Antibody Fv designs against a helix-turn-helix transcriptional regulator

The target was a helix-turn-helix transcriptional regulator from Actinomycetes.

Target sequence: MSRLLAMIDEYRDAHGQPSDASIARAIGIAPQTLNSWRKRGMRKLPNQETLRELARFLKRSEADVLYAAGVDTGYIIETEADPAADAAEAG

Starting Fv, numbered sequentially along each chain: VH: QVQLQQSGPDVVRPGVSVKISCKGSGYNFTRYLNHWVKQSHAKSLEWIGVIEPSKGETKYNQKFKGKAAITVDKSSSTAYLELARLTSEDSAIYYCASTYNKGVLYYWGQGTSVTVSS VL: DIVLTQSPATLSVTPGDSVSLSCRASQTVDFFLHWYQQKSHESPRLLIKYALLLQSGIPSRFSGSGSGTDFTLSINSVETEDFGMYFCQQNFGDALTFGAGTKLELK

Predicted starting complex, target first:
Amino acid sequence: MSRLLAMIDEYRDAHGQPSDASIARAIGIAPQTLNSWRKRGMRKLPNQETLRELARFLKRSEADVLYAAGVDTGYIIETEADPAADAAEAG
Amino acid sequence: QVQLQQSGPDVVRPGVSVKISCKGSGYNFTRYLNHWVKQSHAKSLEWIGVIEPSKGETKYNQKFKGKAAITVDKSSSTAYLELARLTSEDSAIYYCASTYNKGVLYYWGQGTSVTVSS
Amino acid sequence: DIVLTQSPATLSVTPGDSVSLSCRASQTVDFFLHWYQQKSHESPRLLIKYALLLQSGIPSRFSGSGSGTDFTLSINSVETEDFGMYFCQQNFGDALTFGAGTKLELK
Repeated sequence: MSRLLAMIDEYRDAHGQPSDASIARAIGIAPQTLNSWRKRGMRKLPNQETLRELARFLKRSEADVLYAAGVDTGYIIETEADPAADAAEAG
Repeated sequence: QVQLQQSGPDVVRPGVSVKISCKGSGYNFTRYLNHWVKQSHAKSLEWIGVIEPSKGETKYNQKFKGKAAITVDKSSSTAYLELARLTSEDSAIYYCASTYNKGVLYYWGQGTSVTVSS
Repeated sequence: DIVLTQSPATLSVTPGDSVSLSCRASQTVDFFLHWYQQKSHESPRLLIKYALLLQSGIPSRFSGSGSGTDFTLSINSVETEDFGMYFCQQNFGDALTFGAGTKLELK
């Protein structure tokens, strides 16, 4: 499950289930971009503007959105591959 | 706790080689990339290179090719930096650093001072 | 190689001041810009990763901003333990590079 998509879906659940197309328009991306994220996952971090618009739209900090996207794309590794590293980051 | 313990300081004459060790503990050594970083007296930091311990694959800063050799001993969880044909310009503190992604240096050793003295 | 230019070279402050340290990249590094603190006689310590993310265990008075080519490390209400060197580092390119550092010192 994508962390960023979960944030988007949480927003949808709290705000009357706006469509993905309306969300994509609000954050300045093509609807097929958001559809691609859902079908194939995120392979690269979204650009600066997209992260900022996501943060504004979701009413979350840019750091929260970047962290979610970072985990989804594999730039930030939270897996159990190294419990000591995970523990250090959590603390 | 994650710890990177480096070998002690070296004072050497020009023209010889030194080998610095960096022993990792408190984590799965083979899952982390091991980087080496030089800090000259002017406080500048220069990346020397990296080794992936599981496959032994290395990548070097072009500036240090022919000067530095990075190796690993997986059975002892130790990375090594060998510096060849030392000159006074090699006098510096050398750090090992480890990470599970390519270049965020999460954990650092305490540093090893190398002094090249005639 | 991607050159990182830090400014100012030295920043003299009184505890309680809020300060901003600049790091400018010679080409875009997206969010692949990290900040380290190095106190006298210590090894570097990761403060901020990916331009914006505060590392675990780092006080919240530290924050990072920026992306692309222009980055800022901010310290809100400097404390005496904050004096030392601050380095930015990128890993967008094939070779990791560091800025020359900013020294934060007591005025």

All structures and binding effects were predicted by computation, and none was measured.

The first design combined heavy Tyr106→Phe in CDR-H3 with light Leu52→Lys in CDR-L2. The starting Fv, which served as the reference, could not be placed reliably on the target, so its contacts were unknown. The variant was predicted to perform worse. With a hydroxyl removed and a positive charge added, its placement remained uncertain.

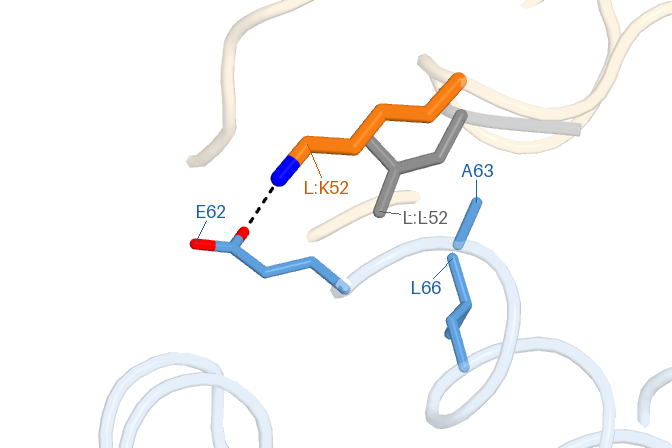
Light Leu52→Lys with target Glu62, Ala63 and Leu66, showing the old side chain in gray, the new one in orange and target residues in blue. Throughout, dashed lines are the polar contacts of just the one model drawn; a bond that most other predictions lack is treated as absent in the text.

Heavy Arg31→Glu and Tyr32→Asn reversed a charge and removed an aromatic ring in CDR-H1. Predicted binding was impaired. No dependable binding mode emerged to explain the decline.

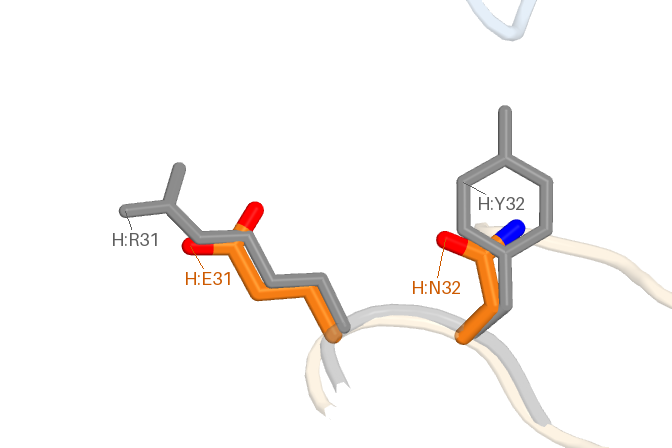
Heavy Arg31→Glu and Tyr32→Asn, with no target residue close enough to be drawn.

Heavy Asn28→Met and light Leu52→Met put flexible, nonpolar side chains into CDR-H1 and CDR-L2. The Fv was expected to bind less readily. Its position was again unresolved, and the two effects could not be separated.

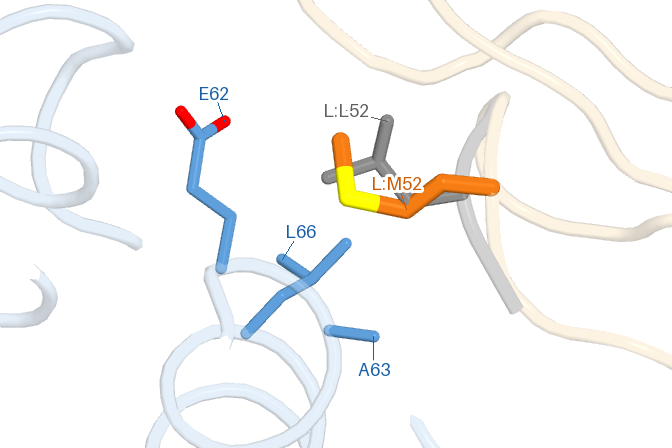
Light Leu52→Met with target Glu62, Ala63 and Leu66.

Light Leu53→Asp alone replaced a hydrophobic CDR-L2 residue with an acidic one. The modelled grip on the target loosened. The loop may have needed nonpolar character here, although no reliable contacts were available to confirm this.

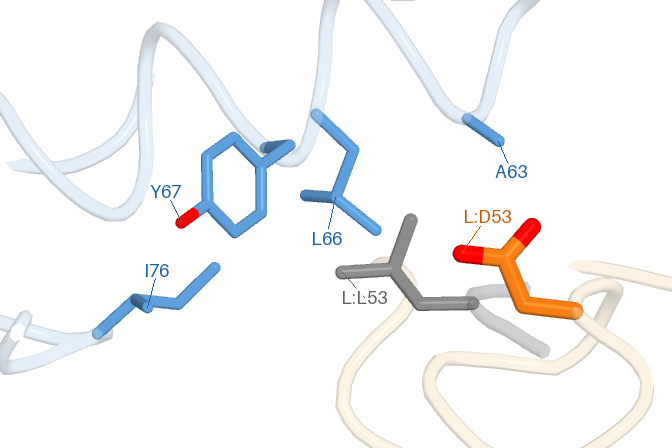
Light Leu53→Asp with target Ala63, Leu66, Tyr67 and Ile76.

Heavy Gly26→Asn added a side chain in CDR-H1, while light Leu52→Tyr introduced a large ring. This variant performed worse than the reference in the prediction. The complex was too uncertain to suggest a cause.

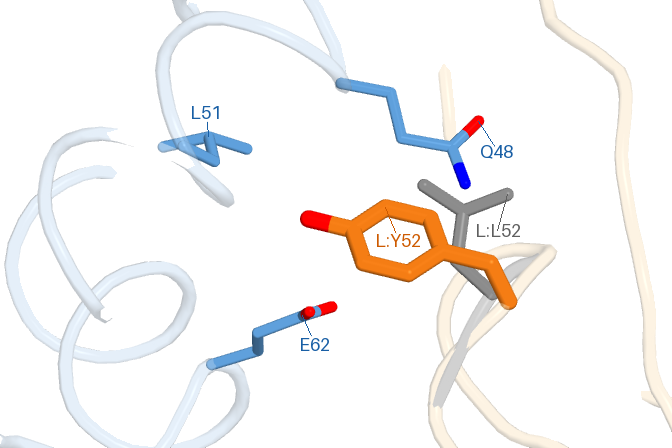
Light Leu52→Tyr with target Gln48, Leu51 and Glu62.

Light Phe32→Trp enlarged an aromatic residue in CDR-L1, and light Ser56→Glu added a charge to CDR-L2. Computed binding was impaired. The Fv still lacked a well-defined site.

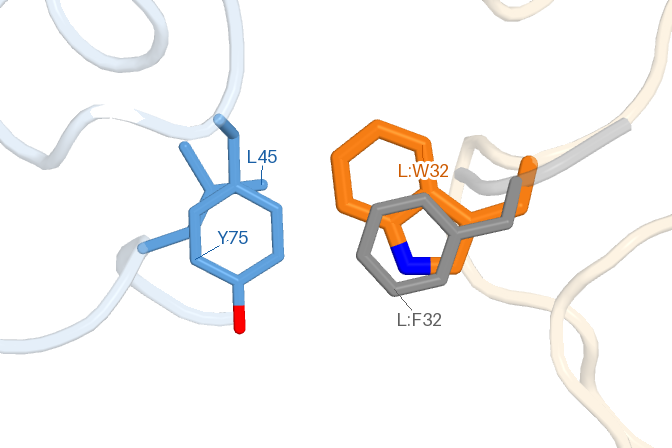
Light Phe32→Trp with target Leu45 and Tyr75.

Heavy Tyr32→His and light Tyr50→His placed smaller, more polar rings in CDR-H1 and CDR-L2. The design was predicted to bind less readily. Its contacts could not be established.

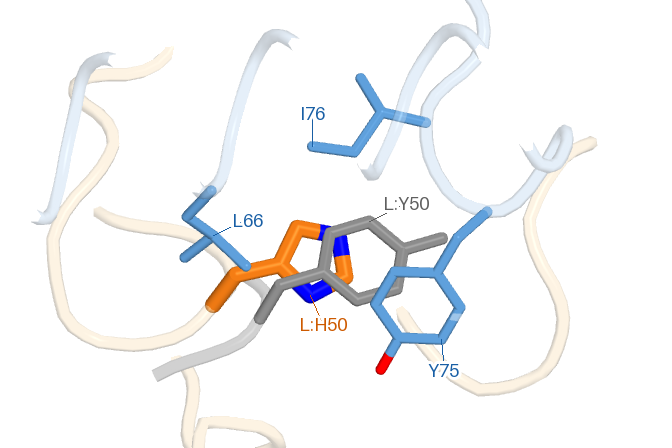
Light Tyr50→His with target Leu66, Tyr75 and Ile76.

Heavy Arg31→Thr and Tyr106→Asp shortened two side chains and made the Fv more negative. The predicted grip neither tightened nor loosened. Since neither complex was well defined, this said little about either position, and the starting Fv remained the reference.

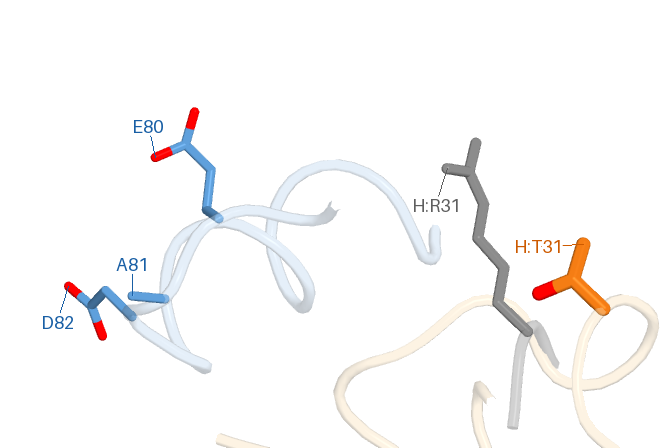
Heavy Arg31→Thr with target Glu80, Ala81 and Asp82.

Light Phe32→Met exchanged a rigid CDR-L1 ring, with no established contacts, for a slender, flexible side chain. The variant was predicted to perform far better and became the reference. The Fv now adopted a well-defined position, with light Met32 resting against Tyr75 in a target loop. Methionine probably fitted beside this tyrosine where a bulky ring could not, in keeping with the earlier tryptophan design.

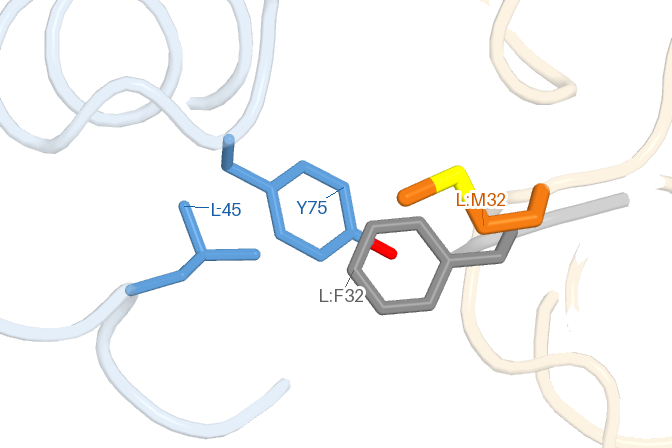
Light Phe32→Met with target Leu45 and Tyr75.

Light Asp30→Asn neutralized a CDR-L1 residue that lay against target Tyr75 and hydrogen-bonded to it. Predicted binding was severely impaired. The Fv could no longer be placed with confidence. Because the two side chains are similar in size, the negative charge, which also makes aspartate a stronger hydrogen-bond acceptor, was the likely requirement.

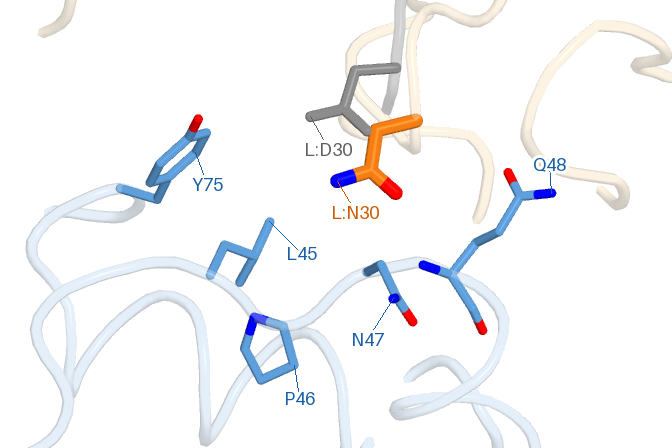
Light Asp30→Asn with target Leu45, Pro46, Asn47, Gln48 and Tyr75.

Heavy Tyr27→Phe removed the hydroxyl from a CDR-H1 residue that only grazed target Pro83 and Ala87. The Fv was expected to bind as before, and the reference was retained. Phenylalanine made the same marginal contacts, suggesting that the hydroxyl mattered little. Elsewhere, heavy Asn28 lost contact with target Asp86 and light Asp30 with target Tyr75, so that hydrogen bond alone probably did not explain the value of Asp30.

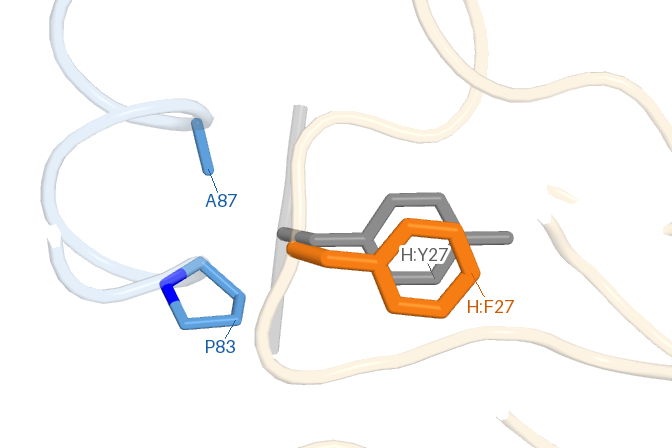
Heavy Tyr27→Phe with target Pro83 and Ala87.

Light Phe31→Tyr was paired with light Leu53→Ile. Phe31 sat among target Leu45, Gln48, Leu51, Leu66 and Tyr75 and made a backbone hydrogen bond with Tyr75, while Leu53 touched target Ala63 and Tyr67. The modelled grip tightened, and this design became the reference. Tyr31 kept the contacts of phenylalanine, and Ile53 retained Tyr67 but exchanged Ala63 for Leu66. A closer hydrophobic fit to that target helix may have helped, although neither mutation was tested alone.

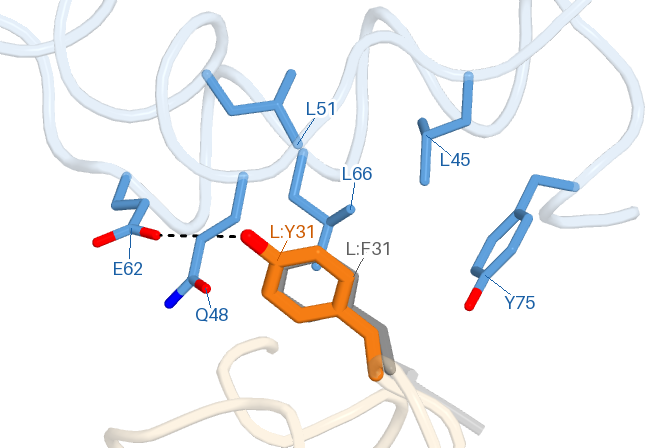
Light Phe31→Tyr with target Leu45, Gln48, Leu51, Glu62, Leu66 and Tyr75.

Heavy Arg31→Lys was combined with heavy Glu52→Asp in CDR-H2. Arg31 leaned on target Asp86 and formed salt bridges with it and Glu89, whereas Glu52 had no persistent contact. The variant was predicted to perform on par with the reference and was not adopted. Lys31 bridged only to Glu89, and Asp52 stayed out of the interface. Conserving both charges apparently sufficed.

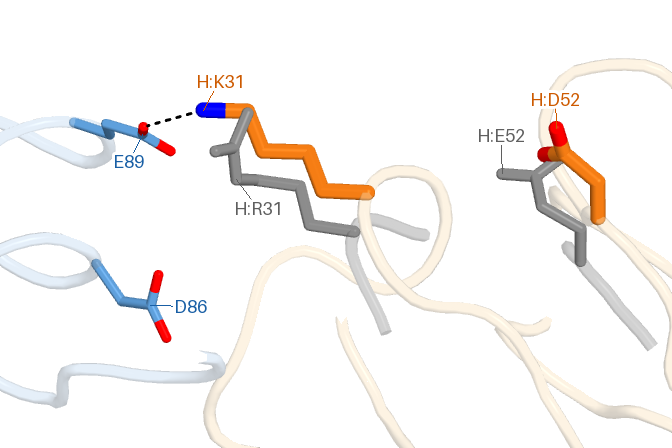
Heavy Arg31→Lys and Glu52→Asp with target Asp86 and Glu89.

Heavy Arg31→Lys was then made alone, again replacing the partner of target Asp86 and Glu89. Computed binding was preserved, and the reference stood. Lysine formed both salt bridges without lying against Asp86 as arginine had, suggesting that either basic residue suited this acidic stretch.

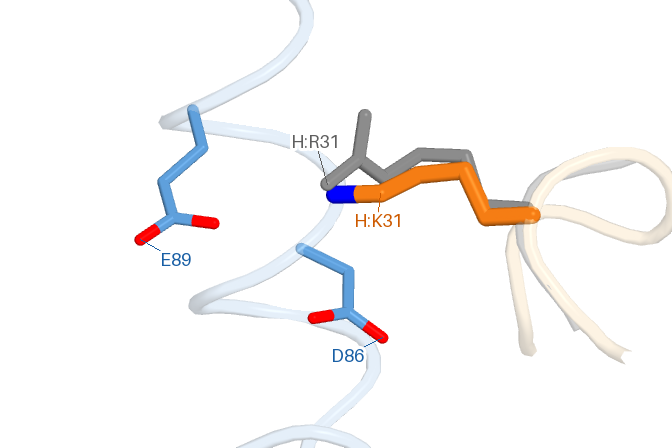
Heavy Arg31→Lys with target Asp86 and Glu89.

Heavy Asn101→Ser in CDR-H3 accompanied light Tyr50→Ile. Asn101 had no stable target contact, and Tyr50 rested on target Ile76. The Fv was predicted to bind less readily. It shifted position, with Ile50 meeting target Leu66, Tyr75 and Ile76, and Ser101 brushing Thr73 and Gly74. Heavy Tyr100 reached target Gly74, heavy Lys102 touched Tyr75, and heavy Tyr106 hydrogen-bonded to the Tyr75 backbone. However, light Tyr31 lost its contacts with Leu45 and Tyr75, including the backbone hydrogen bond, which probably outweighed these gains.

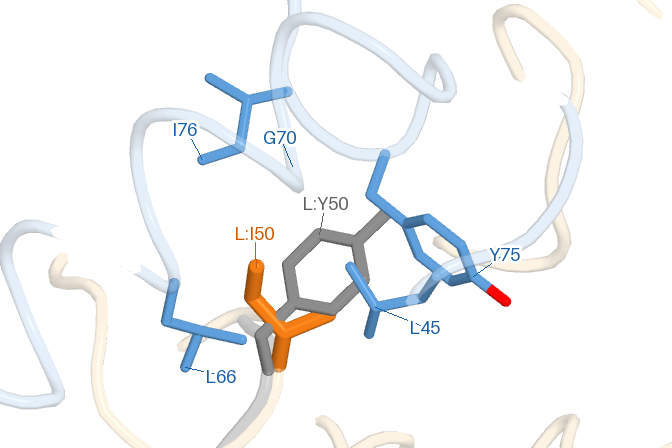
Light Tyr50→Ile with target Leu45, Leu66, Gly70, Tyr75 and Ile76.

Light Met32→Thr put a small polar residue in place of the methionine resting on target Tyr75. The predicted grip neither tightened nor loosened, so methionine was kept. Thr32 hydrogen-bonded to Tyr75, including through the backbone, which may have compensated for the lost packing. The earlier gain at this position thus probably owed more to removing the ring than to methionine itself.

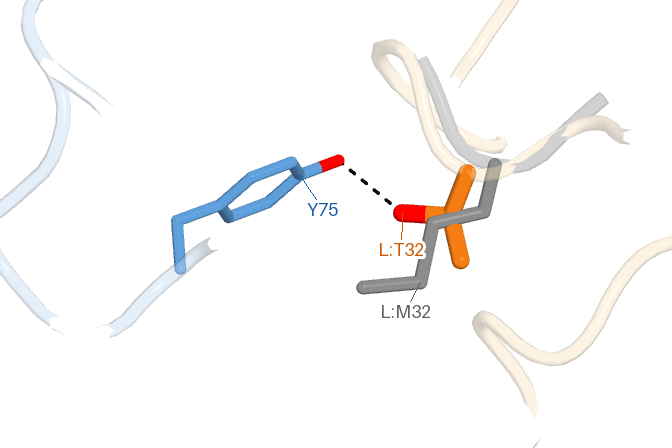
Light Met32→Thr with target Tyr75.

Heavy Arg31→Asn was paired with light Leu52→Ile. Arg31 formed the salt bridges to target Asp86 and Glu89, and Leu52 lay along target Glu62, Ala63 and Leu66. The variant was predicted to perform worse than the reference. Asn31 only skimmed Asp86, while Ile52 kept the partners of leucine and light Ile53 gained contact with Ala63. Loss of the salt bridges was the likelier cause, given that lysine had been tolerated, but a cost from isoleucine could not be excluded.

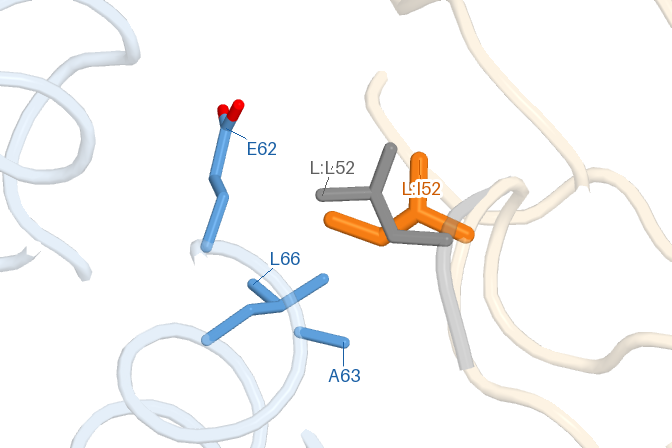
Light Leu52→Ile with target Glu62, Ala63 and Leu66.

Light Asp30→Glu lengthened the acidic residue hydrogen-bonded to target Tyr75, and light Tyr50→Phe removed the hydroxyl from the ring on target Ile76. Predicted binding was improved, and this design became the reference. The Fv shifted, with Glu30 keeping the hydrogen bond and also lying against Tyr75, and Phe50 touching both Tyr75 and Ile76. Heavy Asn101 now met target Ile77 and hydrogen-bonded to its backbone, and light framework Ser67 reached target Gln48. A longer acid and a less polar ring may together have seated the target loop more closely, but their contributions were not separated.

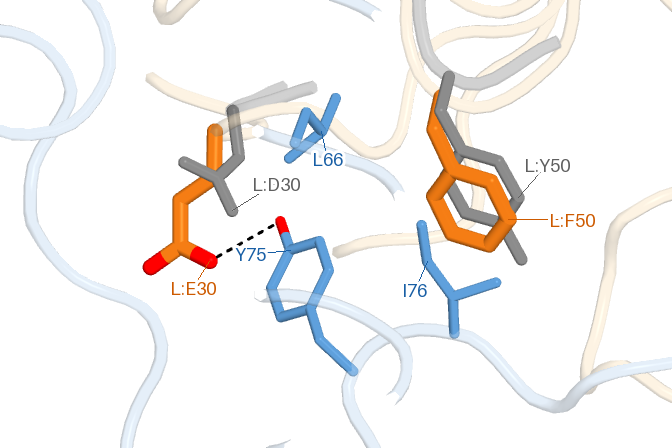
Light Asp30→Glu and Tyr50→Phe with target Leu66, Tyr75 and Ile76.

This was the best design overall, with a confidently modelled interface and far better predicted binding than the starting Fv. It carried light Asp30→Glu, Phe31→Tyr, Phe32→Met, Tyr50→Phe and Leu53→Ile, with the heavy chain unchanged.

Final Fv: VH: QVQLQQSGPDVVRPGVSVKISCKGSGYNFTRYLNHWVKQSHAKSLEWIGVIEPSKGETKYNQKFKGKAAITVDKSSSTAYLELARLTSEDSAIYYCASTYNKGVLYYWGQGTSVTVSS VL: DIVLTQSPATLSVTPGDSVSLSCRASQTVEYMLHWYQQKSHESPRLLIKFALILQSGIPSRFSGSGSGTDFTLSINSVETEDFGMYFCQQNFGDALTFGAGTKLELK

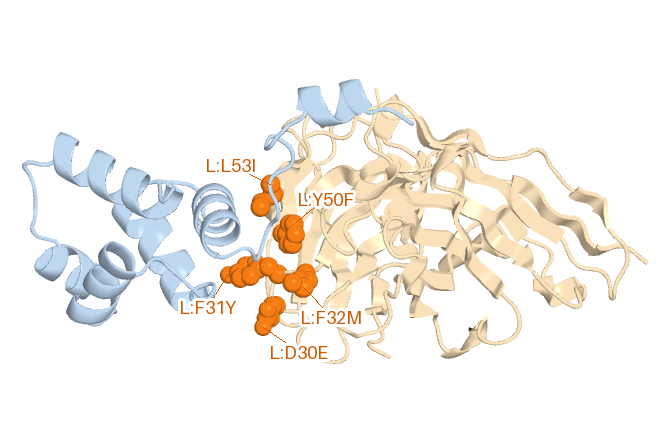
The whole final complex, with the target in pale blue, the binder in pale orange and side chains that differ from the start as orange spheres.

The predictions favored a light chain that surrounded target Tyr75 and covered the adjacent helices. This called for an acidic residue at light 30, an aromatic at light 31 reaching target Leu45, Leu51 and Leu66, and a slim or small residue such as methionine or threonine at light 32. The best design also had phenylalanine at light 50 against Tyr75 and Ile76, and aliphatic residues at light 52 and 53 against target Glu62, Ala63, Leu66 and Tyr67. Heavy Tyr100 and Asn101 extended the interface to target Ile77 and Thr79, and light Ser67 hydrogen-bonded to target Gln48. A basic residue at heavy 31 appeared useful earlier, although it was not among the final contacts.

The predictions most clearly disfavored a bulky ring at light 32 and loss of the charge at light 30. Weaker evidence argued against aspartate at light 53 and, from paired mutations only, against replacing light Leu52, putting histidine or isoleucine at light 50, or pulling light Tyr31 away from target Leu45 and Tyr75.